# Side-chain changes in a nanobody against an archaeal Toprim domain protein

The surface this nanobody covered on its target, an archaeal Toprim domain-containing protein, comprised a short strand, the loop after it and parts of two helices. Nothing here was measured: every structure and outcome is a prediction.

Target sequence: MIDAYIEKNLKVPVIVEGAKDSEALRELGFKGKIIVFNSGLSVVAFCEELSYRESRLIILVDFDRTGSILRKRLSSLLSASIQEVDTDLWEYIRGHFPIRTVEELPSIIGLVGKEVQGNHGTRKAPRNKVK

Starting nanobody: QVQLVESGGGLVQPGGSLRLSCAASGFTSSISFLAWFRQAPGKEREGVSWLNIRTGSTTYVDSVKDRFTISRHNANNTVYLQMNMLKPEDTAIYYCAAISINYRGGTIEFSIYWGQGTQVTVSS

Predicted complex (target, then binder):
């Protein structure tokens, strides 16, 4: 799963909540564009700016309750004007790992190695993507 | 280098109006938004309104929607906050802010430049 998104990120920006989350993705091998949300913008203002600049986005904000609310808000607002808003990686990580932030991913991925690719095959639920 | 100077604060009765002004100077790069924030006594600073410079679009927090209007004078880089139907809970230090986009090695972050603040007090 993560390896596919490292490749996807070469062409599709990833939204994270903080600079340390960006650093964690770089440590994992993400080399594409990363956009940090934690500015003083409202969610609406942030999405408006992104709609002008981007056509496809991956959302990878925090995995706790406030992050889940932010993910839904971002997805709802961006889907009106963005060709693709991808939340599948966020949903996968939240369903498989007991972490709160993207910053924690390198330590968890190091422990399970390629398990992220092989161990997730038993859960295949439809994603609620933009229609 | 970037300077934001607020004015127009003061004491006003509930139901009254004030117009805040912010003179912006020294900008050398891509400012994407002009904004107003406020900080009430004992509270964290919170965003109030944002103006997208490129599109002219405006955004407001729910508590001030339909009472406050952010606007910009194109000729002199001045942003305004028209505050109507003021309530005691609007009492705060109001800060002008400018928000820019920064690019660092493929990472995009937003930076905020702050004014000094102007006091607004709504009291009978």
């Amino acid at each position: 799963m993560i390896d596919a998104y490292i490749e996807k990120n070469l062409k599709v920006p990833v939204i994270v909540e903080g600079a340390k989350d960006s650093e964690a993705l770089r440590e994992l091998g993400f080399k594409g564009k990363i956009i940090v949300f934690n500015s003083g913008l409202s969610v609406v203002a942030f999405c408006e700016e992104l709609s002008y600049r981007e056509s496809r986005l991956i959302i990878l904000v925090d995995f706790d309750r406030t992050g889940s609310i932010l993910r839904k808000r971002l997805s709802s607002l961006l889907s009106a004007s963005i060709q693709e808003v991808d939340t599948d990686l966020w949903e996968y990580i939240r369903g498989h790992f007991p972490i709160r932030t993207v910053e924690e991913l390198p330590s968890i991925i190091g422990l399970v190695g390629k398990e992220v690719q092989g161990n997730h095959g038993t859960r295949k639920a439809p994603r609620n993507k933009v229609k | 280098q970037v300077q934001l100077v607020e004015s127009g604060g003061g004491l006003v009765q509930p139901g009254g109006s004030l117009r805040l002004s912010c003179a912006a100077s020294g900008f050398t790069s891509s400012i994407s938004f002009l904004a107003w924030f406020r900080q009430a006594p004992g509270k964290e600073r919170e965003g109030v309104s944002w103006l997208n410079i490129r599109t002219g679009s405006t955004t407001y927090v729910d508590s001030v929607k339909d009472r406050f209007t952010i606007s910009r004078h194109n000729a002199n880089n001045t942003v305004y906050l028209q505050m109507n139907m003021l309530k005691p809970e609007d009492t705060a230090i109001y800060y002008c802010a400018a928000i820019s986009i920064n690019y660092r090695g493929g990472t995009i972050e937003f930076s905020i430049y702050w004014g000094q603040g102007t006091q607004v007090t709504v009291s009978s």

Numbering runs sequentially along each chain, with no antibody scheme. The binder's CDR3 paired with the target strand at Ile34 and Val36, while side chains from all three CDRs surrounded target Leu41 and the helix carrying Glu49. Each variant was built on the current lead, initially the starting nanobody, and compared with it.

## The aromatic residues around target Leu41

The first variant combined W50H and Y103M. Binder Trp50, in CDR2, had hydrogen-bonded to the backbone of target Gly40 and packed against Leu41, Ser42 and Ala45, while Tyr103 in CDR3 had hydrogen-bonded to target Arg53. Honestly, this mutant looked like a big step backward in predicted binding. It had no reliable placement on the target. Histidine offers less packing surface than tryptophan, and methionine lacks tyrosine's hydroxyl, but the two effects could not be separated.

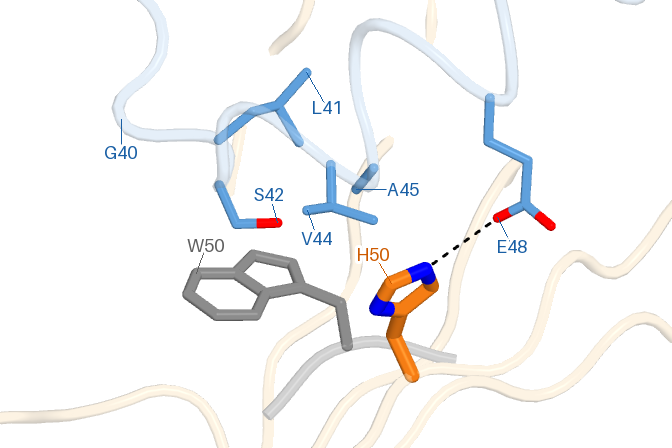
W50H near target Gly40, Leu41, Ser42 and Ala45, with the old side chain gray, the new one orange and target residues blue. In every panel, a dashed line is a polar contact in that particular model; only those that persist from model to model count as bonds in the text.

F110L changed a CDR3 ring that had rested against target Ser39, Leu41, Phe46 and Glu49. It seemed from the modelling that this variant bound far less strongly than the current lead. Its position on the target was uncertain. Leucine is still hydrophobic, so the site probably needed the ring's size and flat shape too.

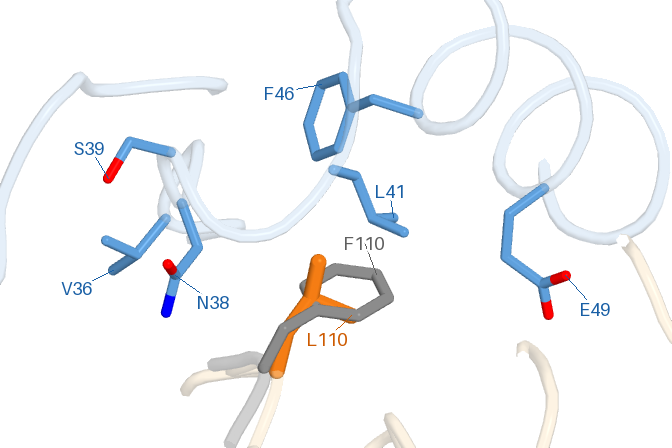
F110L beside target Ser39, Leu41, Phe46 and Glu49.

G105F and F110Q came together, replacing a CDR3 glycine whose backbone had hydrogen-bonded to target Arg26, and the same Phe110 ring. For this variant, predicted affinity fell relative to the current lead. No dependable bound arrangement emerged. Polar glutamine plausibly suited the Leu41 and Phe46 patch poorly, though the added bulk at binder position 105 may have contributed.

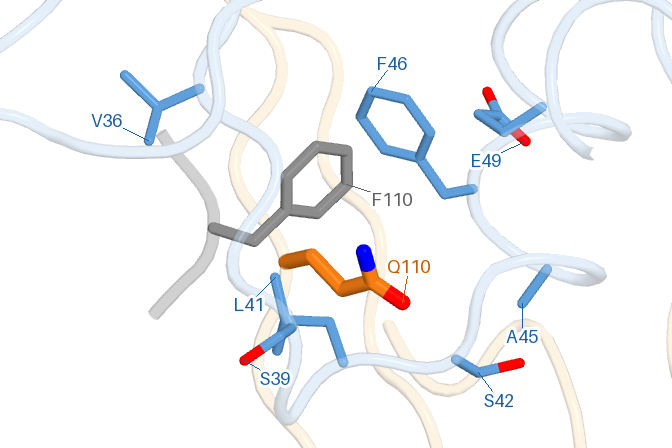
F110Q with target Val36, Ser39, Leu41, Phe46 and Glu49.

F33L altered a CDR1 residue that had lain against target Leu41, Ala45 and Glu49. Honestly, the prediction made this look like a major setback. The model could not settle on a binding geometry. Leucine perhaps covered too little of the helix face.

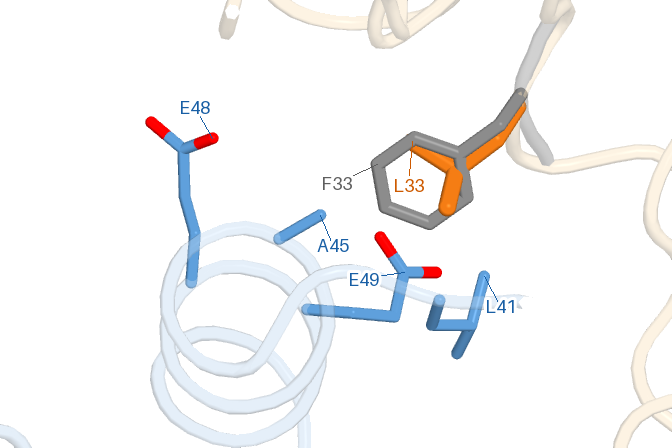
F33L facing target Leu41, Ala45, Glu48 and Glu49.

W50L returned to the binder tryptophan spanning target Gly40, Leu41, Ser42 and Ala45. This variant seemed, by prediction, to bind much more weakly than the current lead. Its docking was too uncertain to read contacts from. Leucine has neither the broad ring nor a side-chain hydrogen-bond donor, and either loss could have mattered.

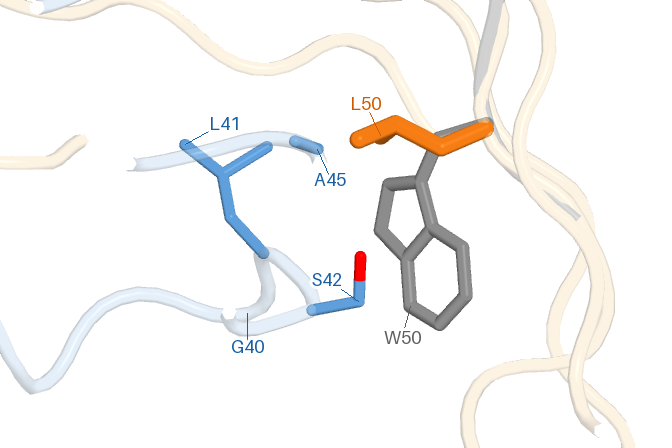
W50L laid onto the earlier design's pose, with target Gly40, Leu41, Ser42 and Ala45.

## Contacts along the target helices

N52K and I101V changed two binder neighbors of target Glu49: Asn52 in CDR2 had hydrogen-bonded to it, and Ile101 in CDR3 had packed against it. For this variant, computed affinity dropped sharply. There was no trustworthy complex to inspect. Lysine's charge should suit a glutamate, but it may have been too long here, or valine too short.

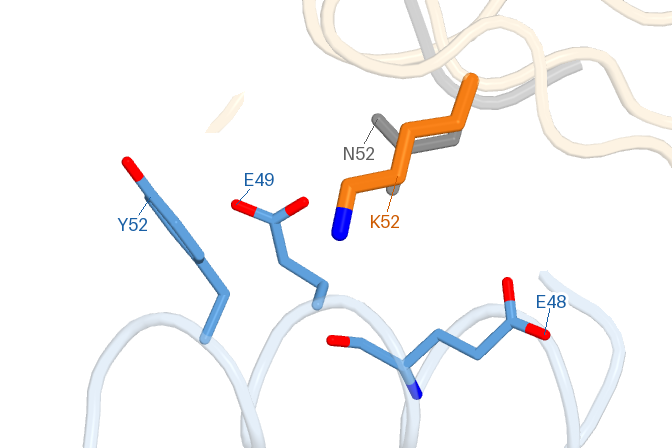
N52K near target Glu48, Glu49 and Tyr52.

T107S removed one methyl group from a CDR3 threonine that had hydrogen-bonded to target Ser22 and Arg26. Honestly, this looked like a large step backward in modelled binding. The nanobody was no longer placed with confidence. Serine keeps the hydroxyl, so threonine's branching may have mattered for holding that group and the strand in position.

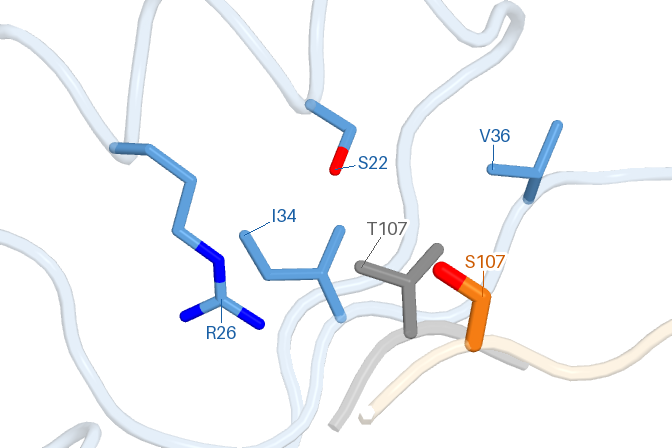
T107S among target Ser22, Arg26, Ile34 and Val36.

F33R put a positive charge where the binder's ring had met target Leu41, Ala45 and Glu49. It seemed that this variant was far weaker than the current lead in predicted binding. No convincing pose was found. The nearby glutamates apparently could not compensate for losing aromatic packing, and the lead remained the starting nanobody.

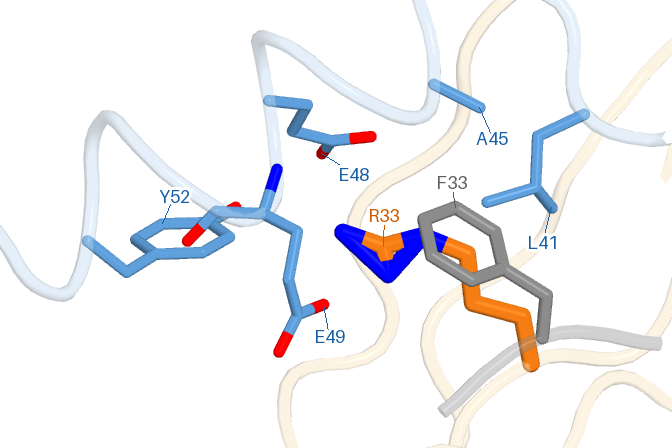
F33R near target Leu41, Ala45, Glu48, Glu49 and Tyr52.

## The CDR3 strand and the CDR2 rim

I108L and I112T were both in CDR3. Binder Ile108 had packed against target Lys33 and Ile35 and made backbone hydrogen bonds with Ile34 and Val36, while Ile112 had touched target Gly40. For this variant, predicted affinity rose, and it became the current lead.

Leu108 kept those contacts and also reached target Arg53, whereas Thr112 only grazed target Asn38. Binder Ile101 gained packing on Arg53, Thr107 on Ile34, and Tyr103 on Lys33 in place of its hydrogen bond to Arg53. Binder Arg54 also no longer sat near the like charge of Arg53. This repacking may explain the gain, but neither change was tested alone.

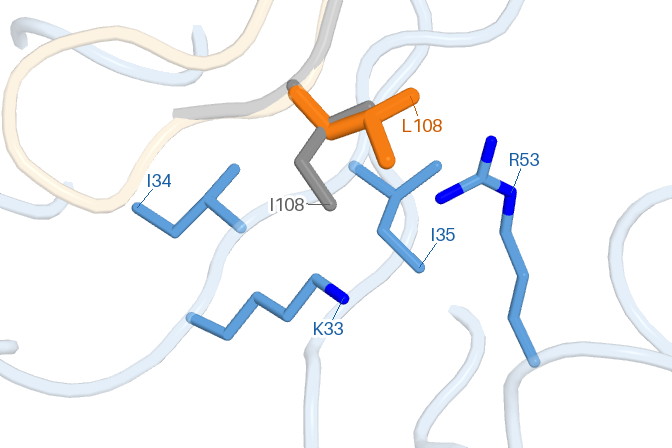
I108L beside target Lys33, Ile34, Ile35 and Arg53.

R54I and S57P altered CDR2, where Arg54 had formed a salt bridge with target Glu49 and packed on Tyr52, and Ser57 had hydrogen-bonded to target Glu48. Honestly, the pair looked like a step backward in computed binding. Ile54 made no lasting contact, Pro57 merely brushed Glu48 and Tyr52, and binder Phe33 lost target Ala45. Giving up two polar partners for this acidic helix was the likely cost.

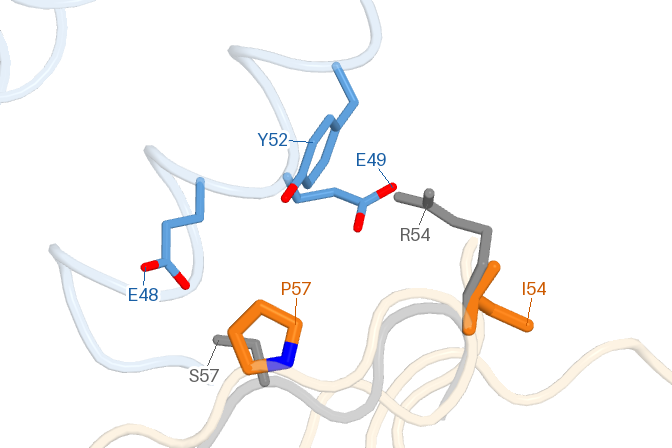
R54I and S57P near target Glu48, Glu49 and Tyr52.

L108Q replaced the binder leucine that had packed on target Lys33, Ile35 and Arg53. It seemed that this variant bound about as strongly as the current lead in the model, and it was not kept. Gln108 preserved the backbone pairing and the packing on Lys33 and Ile35, and hydrogen-bonded to Lys33. However, its Arg53 contact disappeared, binder Ile101 and Tyr103 lost packing, and binder Arg54 again approached Arg53. The gains and losses probably cancelled.

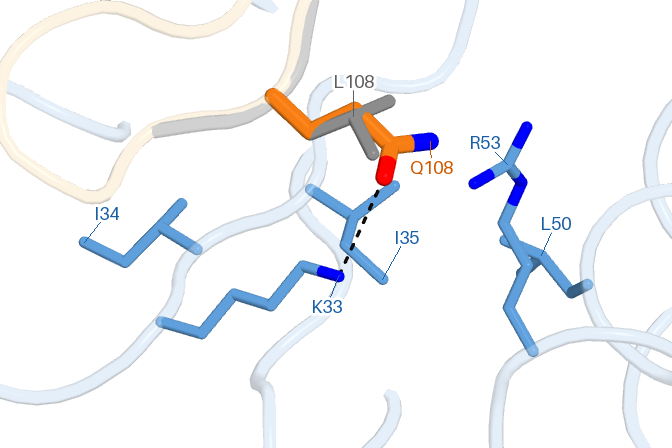
L108Q with target Lys33, Ile34, Ile35, Leu50 and Arg53.

G105E added an acidic side chain to the binder residue whose backbone had bonded to target Arg26. For this variant, predicted affinity stayed level, so the lead was unchanged. Glu105 kept that bond and added no contact, suggesting that its side chain pointed into solvent.

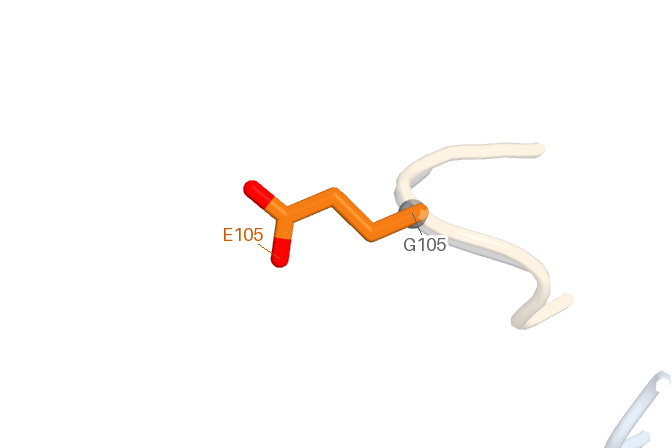
G105E, with no target residue close enough to be drawn.

Y103E changed the binder tyrosine that by then rested on target Lys33. Honestly, this looked like an improvement in predicted binding, and it was carried forward. Glu103 formed a salt bridge with Lys33, although binder Thr107 lost its packing on target Ile34. A negative charge probably suited this basic edge better than a ring did.

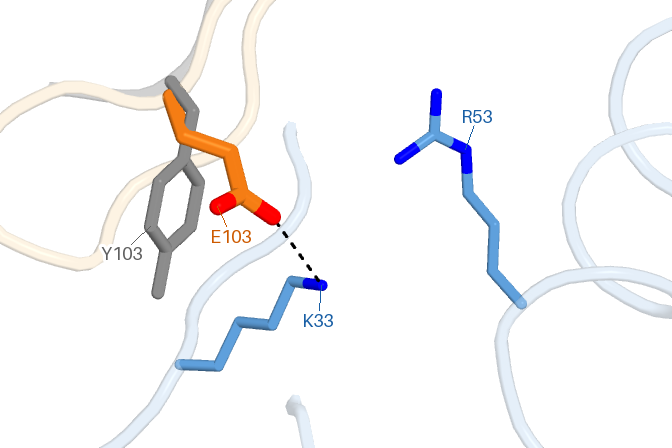
Y103E near target Lys33 and Arg53.

## CDR1 and CDR2 beside target Glu49

F33W enlarged the binder ring, which in the current lead had touched target Leu41 and Glu49. It seemed from the prediction that this variant bound more strongly, and it took over as the lead. Trp33 packed on Leu41, Ala45 and Glu48 and hydrogen-bonded to Glu49, which lost its bond to binder Asn52. Binder Leu108 and Phe110 regained packing on target Arg53 and Glu49, respectively. Unlike leucine or arginine, tryptophan offered a broad aromatic face together with a donor, which likely suited this partly hydrophobic, partly acidic surface.

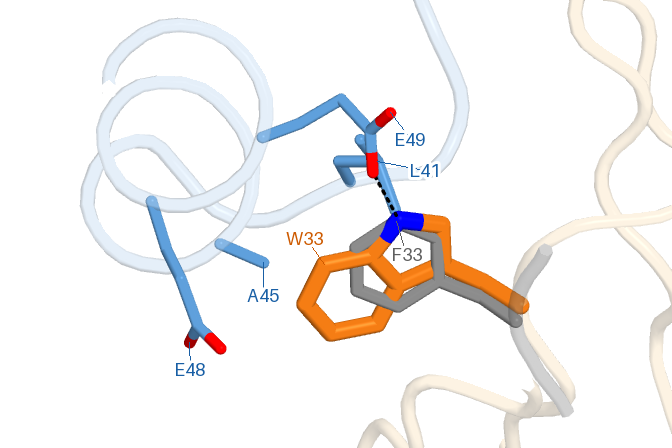
F33W against target Leu41, Ala45, Glu48 and Glu49.

N52D changed a binder asparagine that had been left only skimming target Glu48, Glu49 and Tyr52. For this variant, computed affinity held about level, and it was not adopted. Asp52 sat near the like charge of Glu49, while binder Trp33 lost its packing on target Glu48 and Ile101 its packing on target Arg53. The contacts did not explain why this cost so little.

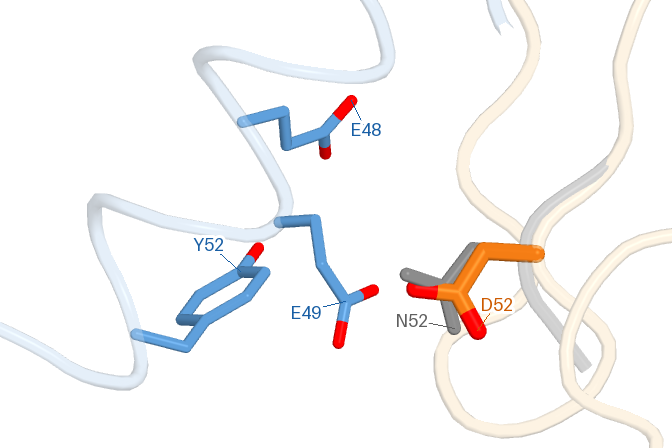
N52D near target Glu48, Glu49 and Tyr52.

## What this target wants from a binder

The best design carried F33W, Y103E, I108L and I112T. It was predicted to bind far better than the start, with a confidently modelled interface.

Final nanobody: QVQLVESGGGLVQPGGSLRLSCAASGFTSSISWLAWFRQAPGKEREGVSWLNIRTGSTTYVDSVKDRFTISRHNANNTVYLQMNMLKPEDTAIYYCAAISINERGGTLEFSTYWGQGTQVTVSS

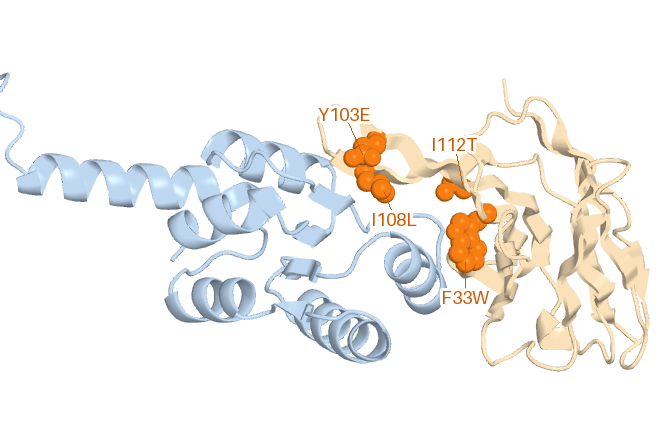
The whole final complex, with the target pale blue, the binder pale orange and side chains that differ from the start as orange spheres.

The predictions favored large aromatics around target Leu41: tryptophan at binder positions 33 and 50, and phenylalanine at 110. They also favored keeping CDR3 paired with target Ile34 and Val36, with binder Thr107 bonding to target Ser22 and Arg26. Binder position 108 accepted leucine or glutamine, and 105 tolerated glutamate.

At the edges, the predictions favored glutamate at binder position 103, near target Lys33, although that salt bridge did not show in the final model. Polar residues at binder positions 54 and 57 were preferred as a pair, with Ser57 still bonding to target Glu48 at the end.

The changes to avoid, by these predictions, were leucine at any of the three aromatic positions, serine at 107, and trading the ring at 33 for arginine just because acidic target residues lay nearby.